# Editing a minibinder against a Parcubacteria nucleotidyltransferase domain

How does a small protein hold a surface that is greasy in one place and charged in another? The target here, a polymerase beta nucleotidyltransferase domain-containing protein from the Parcubacteria group, poses that problem. Its helices display aromatic and aliphatic side chains mixed with polar ones, while nearby strands and a loop supply a cluster of aspartates. A binder has to cover the hydrocarbon without leaving buried polar groups short of partners.

The target sequence, possibly one domain of the full protein: MPQKLSSQVIKTQLATVLAKHPSVVVAYIFGSYASGGVGPLSDLDLAVYLDYNQVPEQKARQEMIADIRDELVRALKIGENLDLICLNDATPFLLHEIVYKGKIIYNVDDGVRAHFEAQAMGKWLDWKWYDDQFNQAILENINRPILDICQIKQLFSN

The starting binder, 65 residues forming two helices: MRRIVRLDQEFKEKYQRVKRLFLEAAENEESMGEEERREAKERLKEAHNEANQTFRELKEAMASR

Predicted starting complex, target first:
């Protein structure tokens, strides 16, 4: 029979594993486990944010993510039903989706978490504003017979 | 999950290409004739469409979680 993990078991074992990794700042669950719609075939969707100063290279972050995933699979005894995302390498869109639609399950300090989440919201709003302006400029120029480079250039100058 | 991460990375790369093509066109503005401007527009349109398609797939993949 498929095994359904309780949220206490998940929190306790996640905290034990993640505490061994001092670079882990905060972790979230999202997807089915966050919404409460867990079935026997549901994946456990996790995301972590690593201290960039401790792990500045993307390759090192990916290796650490793989190690943490393997440790969690072993501790939770859930096989291949665990996915782990590195928030450091996510776009502002993906970061925003996970941070604000997921549930926090681990953090080193409430102040550090709050600061990170404020920064994530700021990145999302900056990206969204810029993306909206850029896409509008592109669409206006795409619909013309000849591209008006001066108009596009003025958008970035302002 | 690996699909979401892959789509997110692909979107990032495609969006960066759109920005790069736009800035290159702006940088070369004074040297561009009508044909060169038309070609730049076509490259921007293609890059923009590719980025938007990947973003739609990413949004759909996230919504299914």
């Amino acid at each position: 029979m498929p095994q359904k993990l309780s949220s206490q078991v998940i929190k306790t074992q996640l905290a034990t594993v993640l505490a061994k990794h001092p670079s882990v700042v905060v972790a979230y669950i999202f997807g089915s486990y966050a919404s409460g719609g867990v079935g026997p075939l549901s994946d456990l969707d996790l995301a972590v944010y690593l201290d960039y100063n401790q792990v500045p290279e993307q390759k090192a972050r990916q290796e650490m993510i793989a190690d943490i995933r393997d440790e969690l699979v072993r501790a939770l005894k859930i096989g291949e039903n665990l996915d782990l995302i590195c928030l450091n390498d996510a776009t502002p869109f993906l970061l925003h989706e996970i941070v604000y639609k997921g549930k926090i399950i681990y953090n080193v300090d409430d102040g550090v978490r709050a600061h990170f989440e404020a920064q994530a919201m700021g990145k999302w709003l900056d990206w969204k504003w810029y993306d909206d302006q850029f896409n509008q400029a592109i669409l206006e120029n795409i619909n013309r017979p000849i591209l008006d480079i001066c108009q596009i250039k003025q958008l970035f100058s302002n | 999950m690996r699909r979401i991460v892959r789509l997110d990375q692909e979107f990032k790369e495609k969006y960066q290409r759109v920005k790069r093509l736009f800035l290159e066109a702006a940088e070369n503005e004074e040297s561009m004739g009508e044909e060169e401007r038309r070609e730049a527009k076509e490259r921007l349109k293609e890059a923009h469409n590719e980025a938007n398609q990947t973003f739609r797939e990413l949004k759909e993949a996230m919504a299914s979680r």

All the structures and binding outcomes here come from computation, and none is a measurement. At each step, a script edits the parent sequence, meaning the best design so far, and the variant is compared with that parent.

## Step 1: V18W

V18, in the binder's first helix, rests against the target's F134. The V18W variant's predicted binding parallels that of the parent sequence, so valine stays. Tryptophan reaches the target's Y130 and F156 as well as F134, but binder residues M1 and K41 lose some contacts. There seems to be room for a large ring here, with no net reward.

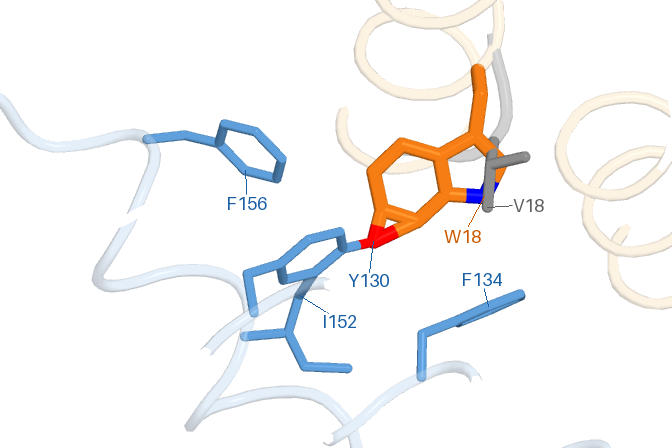
V18W beside the target's Y130, F134, I152 and F156, with the old side chain in gray, the new one in orange and target residues in blue. In every panel, a dashed line is a polar contact in that particular model; a bond that most other predictions lack is treated as absent in the text.

## Step 2: R65N

The binder's last residue, R65, forms salt bridges with the target's D45 and D83 and a backbone hydrogen bond with S32. Under R65N, predicted affinity goes down sharply, and the edit is dropped. Residue 65 can no longer be placed reliably against the target. Asparagine is short and neutral, so it probably cannot stand in for a long, positive side chain among these carboxylates.

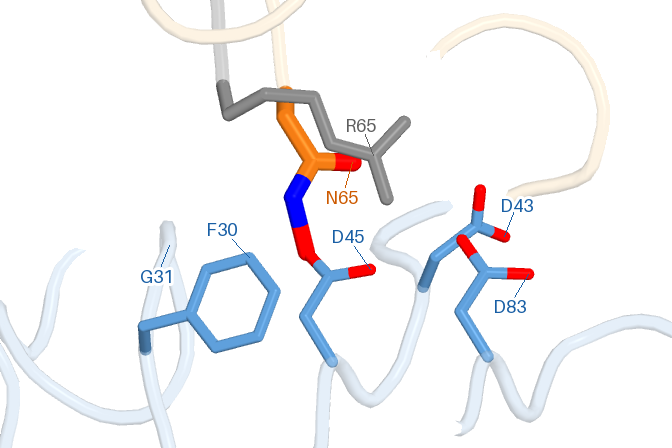
R65N with the target's F30, G31, D43, D45 and D83.

## Step 3: A40F

A40, in the binder's second helix, has no consistent contact with the target. The modelled grip of the A40F variant neither tightens nor loosens, and alanine is kept. The new ring finds the target's L147, but this extra hydrophobic contact may be too peripheral to matter.

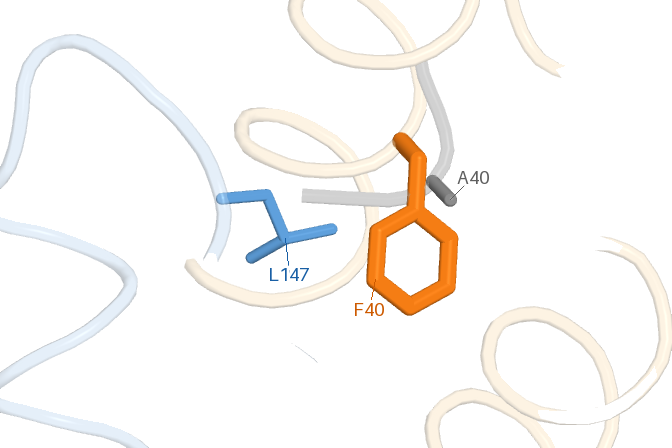
A40F and the target's L147.

## Step 4: K41F

The binder's K41 lies along the target's N141 and I142, hydrogen bonding to their backbone and that of R144. Predicted binding of the K41F variant is on a par with the parent sequence, which stands. Phenylalanine gives up the hydrogen bonds and leans on I138, N141 and I142. Nonpolar contact may compensate, or the bonds may have been worth little.

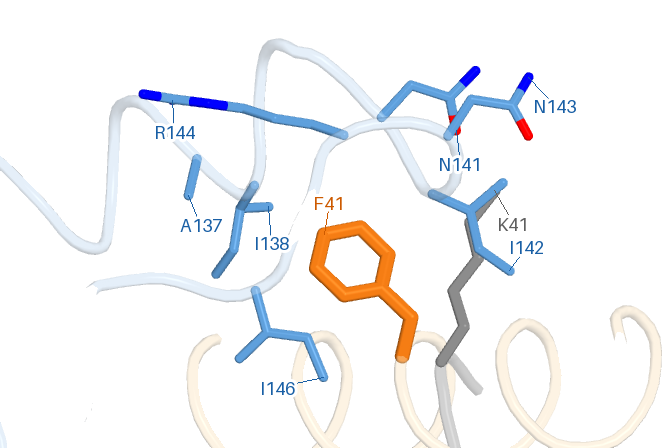
K41F near the target's I138, N141, I142 and R144.

## Step 5: R65Q

This edit puts glutamine in place of the binder arginine that pairs with the target's D45 and D83. Under R65Q, computed affinity goes down, and arginine stays. Glutamine only brushes G31, S32 and D45. Its extra length may explain why it suffers less than asparagine, but both neutral amides fall short, which points to charge as the missing ingredient.

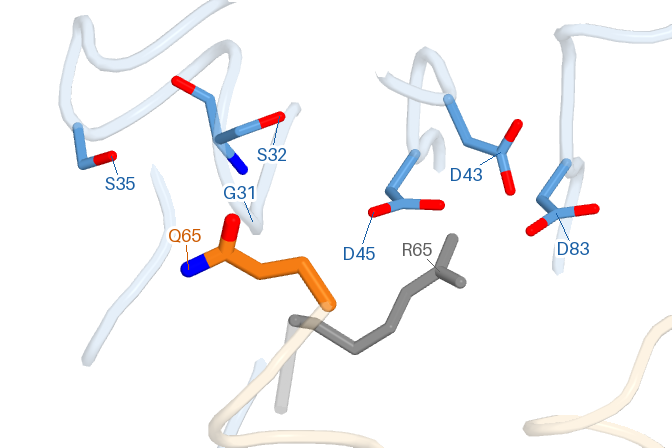
R65Q with the target's G31, S32, D43, D45 and D83.

## Step 6: F11P

F11, in the binder's first helix, sits against the target's W127. The predicted grip of the F11P variant is essentially unchanged, and the edit is not adopted. Proline makes no lasting target contact, and the binder's M1 loses contacts while I4, Q9 and K19 gain some. Proline usually strains a helix, so this tolerance deserves caution, though it suggests phenylalanine contributes little.

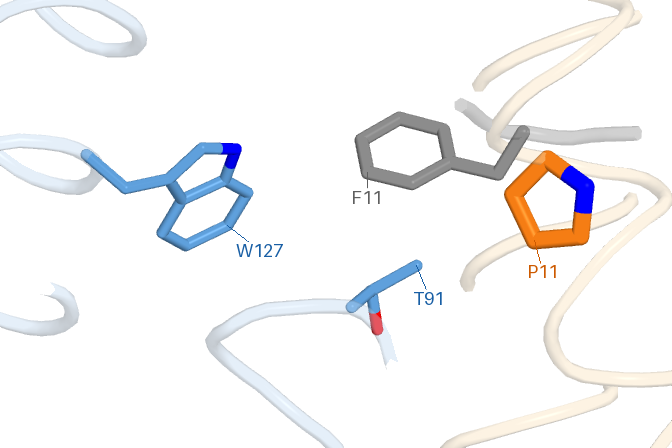
F11P beside the target's T91 and W127.

## Step 7: F11W

The same binder phenylalanine, touching the target's W127, now becomes tryptophan. The F11W variant's predicted binding outperforms the parent sequence, and it becomes the new parent. The indole keeps W127 and adds T91 and F93, while farther along the helix the binder's E27 gains a salt bridge with the target's K153. The larger ring likely spans a gap that phenylalanine leaves open, so a position that tolerates losing its ring can still reward a bigger one.

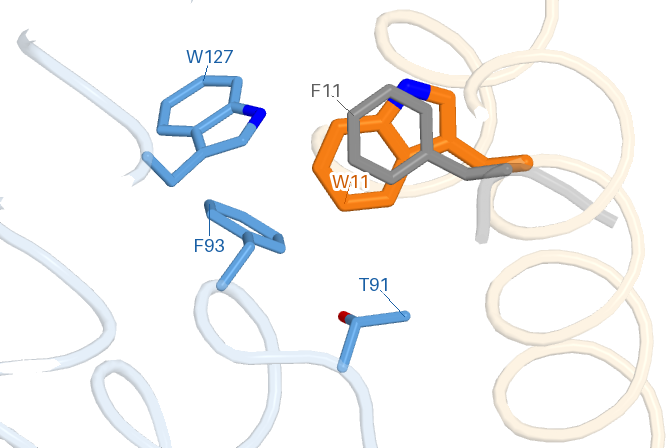
F11W among the target's T91, F93 and W127.

## Step 8: D8T

D8, in the binder's first helix, hydrogen bonds to both the side chain and the backbone of the target's T91, and also touches L94. Under D8T, predicted affinity goes down steeply, so aspartate remains. The model offers no trustworthy placement for the threonine. A lone hydroxyl on a branched side chain probably cannot reproduce the way the carboxylate engages this target loop.

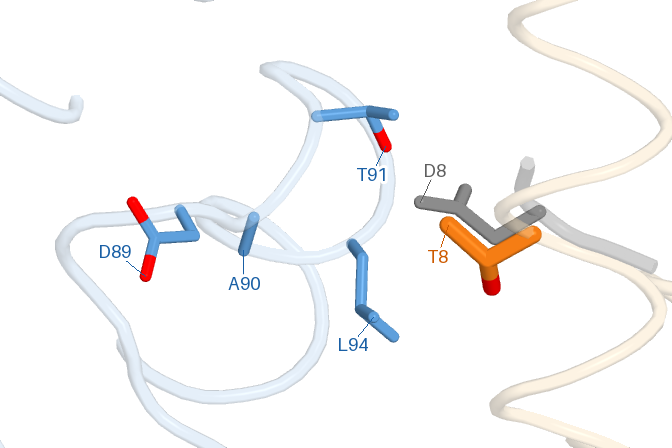
D8T with the target's D89, A90, T91 and L94.

## Step 9: L23I

In the current parent, the binder's L23 lies against the target's K153. The modelled grip of the L23I variant is neither tighter nor looser, and leucine is retained. Isoleucine keeps K153 and adds I149, while the binder's K19 picks up I152. Either isomer seems to supply enough hydrocarbon for this spot.

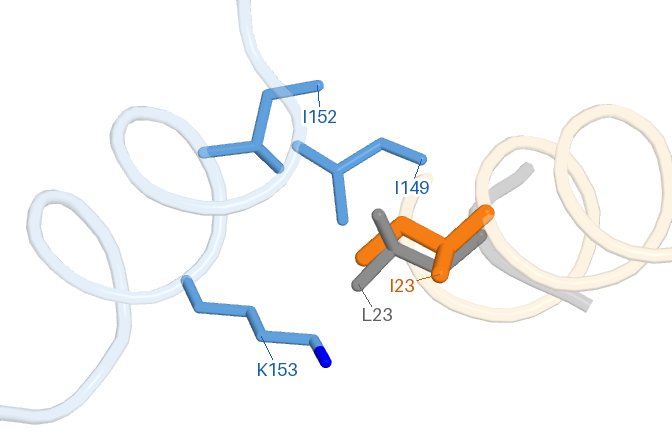
L23I near the target's I149, I152 and K153.

## Step 10: R20D, A25Y and A26N

These edits arrive together, late in the binder's first helix. R20 and A25 have no regular target contact, and A26 just grazes the target's I149. The triple variant is predicted to outperform the parent sequence, and all three edits are carried forward.

Y25 now rests on the target's N141, and N26 lightly meets N141, I149 and I152. D20 has no steady partner in this model, and the E27 salt bridge to K153 disappears. Broader coverage near the N141 loop is a plausible explanation, but no edit is tried alone, so none can take the credit.

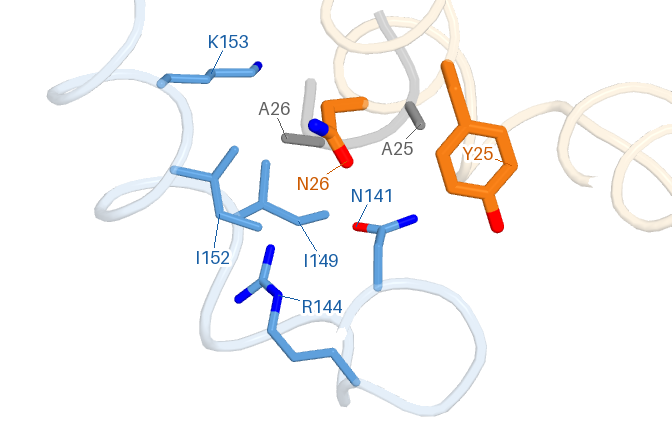
A25Y and A26N with the target's N141, R144, I149, I152 and K153.

## Step 11: R2S

R2, in the binder's N-terminal loop, makes only glancing contact with the target's D83. Under R2S, predicted affinity goes up, and the variant takes over as parent. Serine hydrogen bonds to D83, the binder's M1 leaves that residue, and R65 settles closer against D45. A small hydroxyl may fit here better than a long, poorly engaged arginine, even beside an acid.

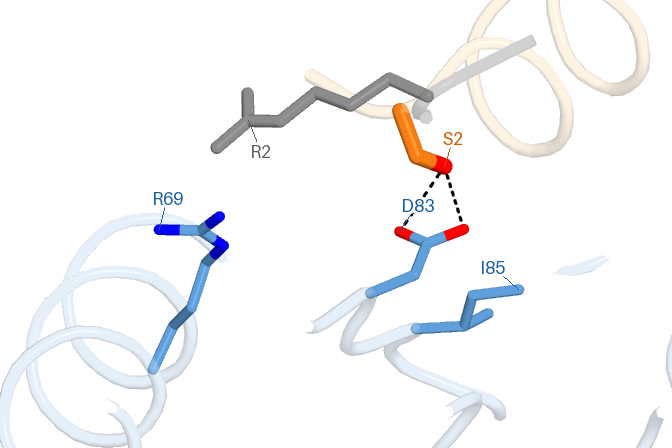
R2S beside the target's R69, D83 and I85.

## Step 12: K19V

K19, midway along the binder's first helix, lies across the target's F134 and F156. The computed grip of the K19V variant tightens, and valine joins the parent sequence. It touches F134, I152 and K153, while the binder's Y15 gains contact with I152 and a hydrogen bond to W127. A compact nonpolar group likely suits this greasy patch, and removing a positive charge near K153 may also help.

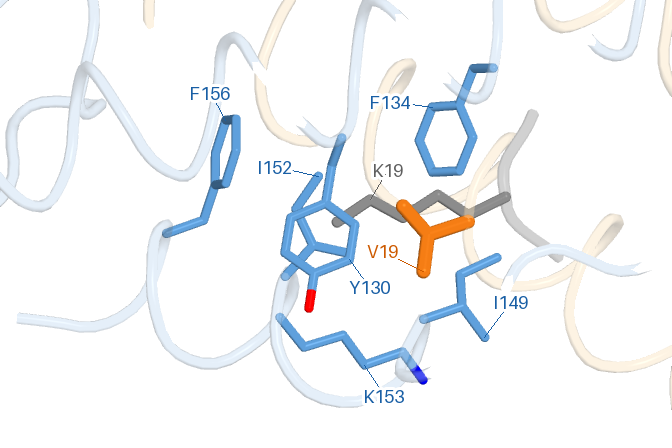
K19V with the target's F134, I152, K153 and F156.

## Step 13: Y15R

The binder's Y15 now hydrogen bonds to the target's W127 and D131 and nestles against F134, I152 and F156. The Y15R variant's predicted binding underperforms the parent sequence, so tyrosine stays. Arginine only skims D131 and F156, and the binder's W11 and K12 both lose F156. The site apparently needs a ring with a polar tip, and a charge opposite to D131's is no substitute.

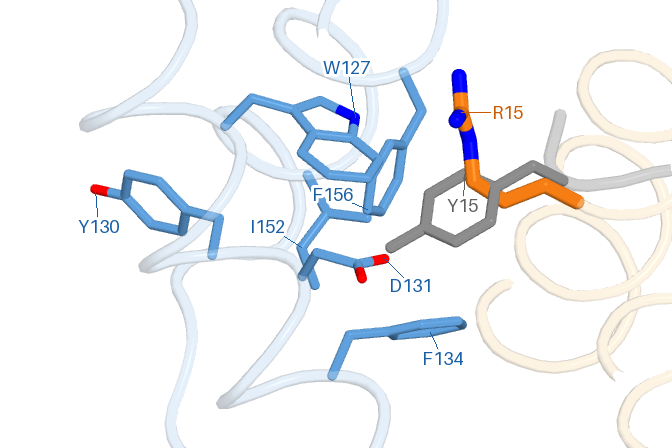
Y15R among the target's W127, Y130, D131, F134, I152 and F156.

## Step 14: D8E, K12E and V18I

In the binder's first helix, D8 hydrogen bonds to the target's T91, K12 touches T91 and bonds to the backbone of F156, and V18 currently has no stable contact. Under these three edits, expected affinity goes down a long way, and none is kept.

None of the new residues can be positioned with confidence. Glutamate may be too long for position 8, which would fit the sensitivity seen with D8T. However, K12E reverses a charge and removes a side-chain hydrogen bond donor, so the blame cannot be assigned.

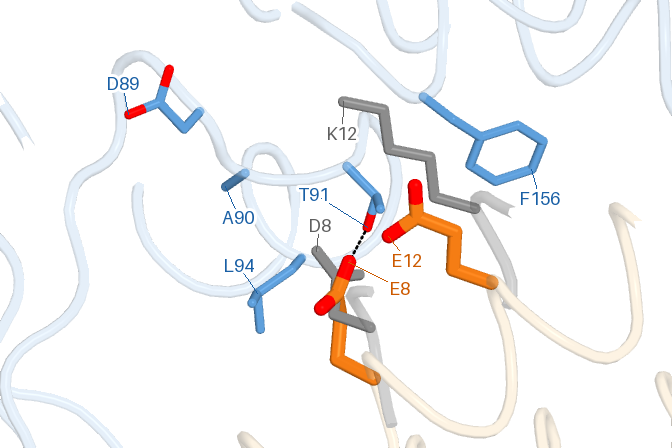
D8E and K12E with the target's D89, A90, T91, L94 and F156.

## Step 15: K41S

The binder's K41 now touches the target's I142 and hydrogen bonds to N143 and the backbone of N141. The K41S variant's predicted grip neither tightens nor loosens, leaving lysine in place. Serine hardly reaches N141, though the binder's N26 takes up a hydrogen bond with N143. With both phenylalanine and serine tolerated, lysine's bonds look dispensable.

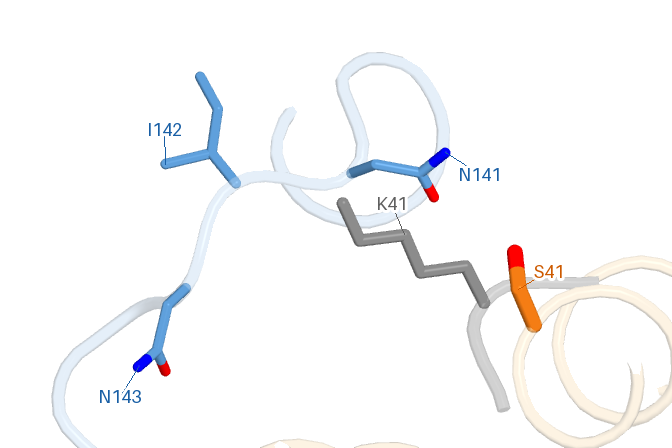
K41S near the target's N141, I142 and N143.

## Step 16: V5T

V5, near the start of the binder's first helix, leans on the target's strand residue I85. Modelled binding of the V5T variant parallels the parent sequence, and valine remains. Threonine, similar in shape but more polar, keeps only a faint contact with I85. That contact is probably a minor part of the interface.

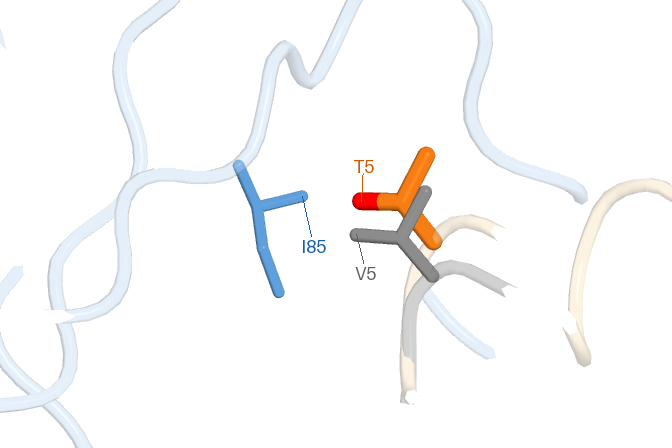
V5T and the target's I85.

## Step 17: H48F

H48, in the binder's second helix, hydrogen bonds to the target's N135 and touches I138. Under H48F, predicted affinity holds steady, so histidine is kept. Phenylalanine loses the bond but lies against F134, N135 and I138, while the binder's F22 loses I138. The polar and nonpolar options seem to trade about evenly.

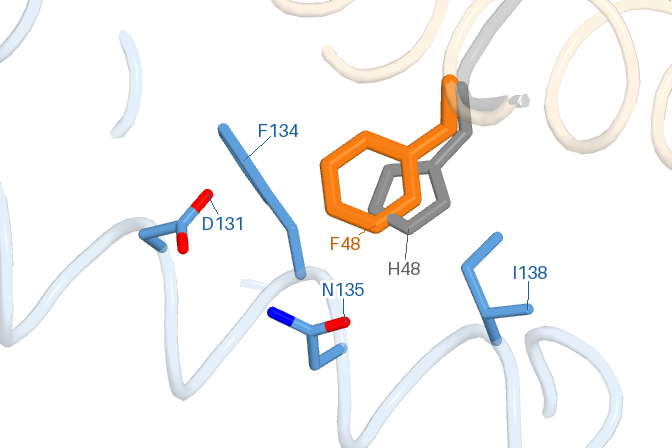
H48F with the target's D131, F134, N135 and I138.

## Step 18: F22L

F22, in the binder's first helix, sits among the target's F134, A137, I138, I146 and I149. The predicted grip of the F22L variant loosens, and phenylalanine stays. Leucine retains only F134 and I149, and the binder's V19, L23 and N26 also shed contacts. It is likely too small to fill this hydrophobic hollow.

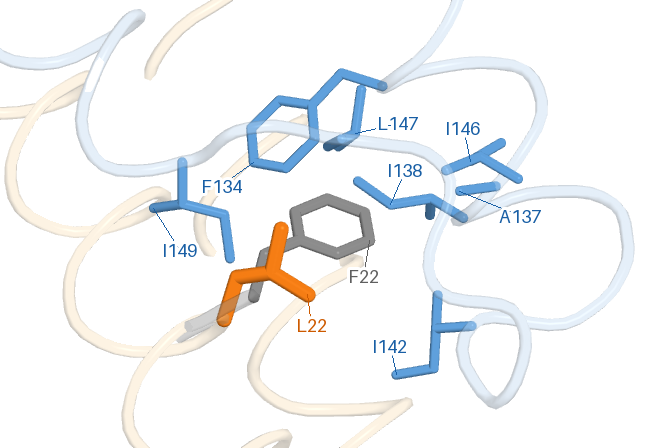
F22L among the target's F134, A137, I138, I146 and I149.

## What this target wants from a binder

The best design is the one made in step 12, carrying R2S, F11W, K19V, R20D, A25Y and A26N. It is predicted to bind far better than the starting binder, with a confidently modelled interface.

Its sequence: MSRIVRLDQEWKEKYQRVVDLFLEYNENEESMGEEERREAKERLKEAHNEANQTFRELKEAMASR

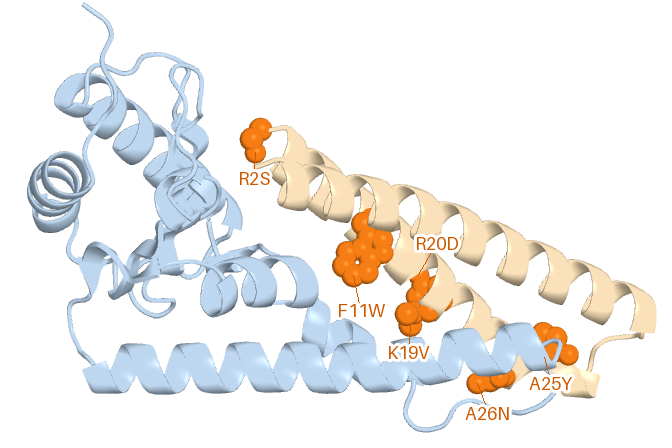
The whole final complex, with the target in pale blue, the binder in pale orange and side chains that differ from the start as orange spheres.

The predictions favor a well-fitted hydrophobic stripe along the binder's first helix. That means tryptophan at 11 against the target's F93 and W127, tyrosine at 15 bonding to W127 and D131, a compact valine at 19, and phenylalanine at 22 filling the hollow beside F134 and I138. The second helix adds F55, L58, K59 and M62 around the target's F93 and L94, though no edit tests them.

They also favor precise polar anchors: aspartate at binder position 8 for the target's T91, and arginine at 65 for D43, D45 and D83. Serine is preferred to arginine at 2, although its bond to D83 does not persist in the final model. D20, Y25 and N26 are favored as a set, and in that model they meet the target's K153, I142 and the P145–I146 stretch, respectively.

Binder positions 5, 18, 23, 40, 41 and 48 accept the substitutions tried, but extra bulk at 18, 40, 41 or 48 brings no predicted gain. What the predictions advise against is swapping the arginine at 65 for a neutral amide, disturbing the aspartate at 8, or giving up the aromatic rings at 15 and 22.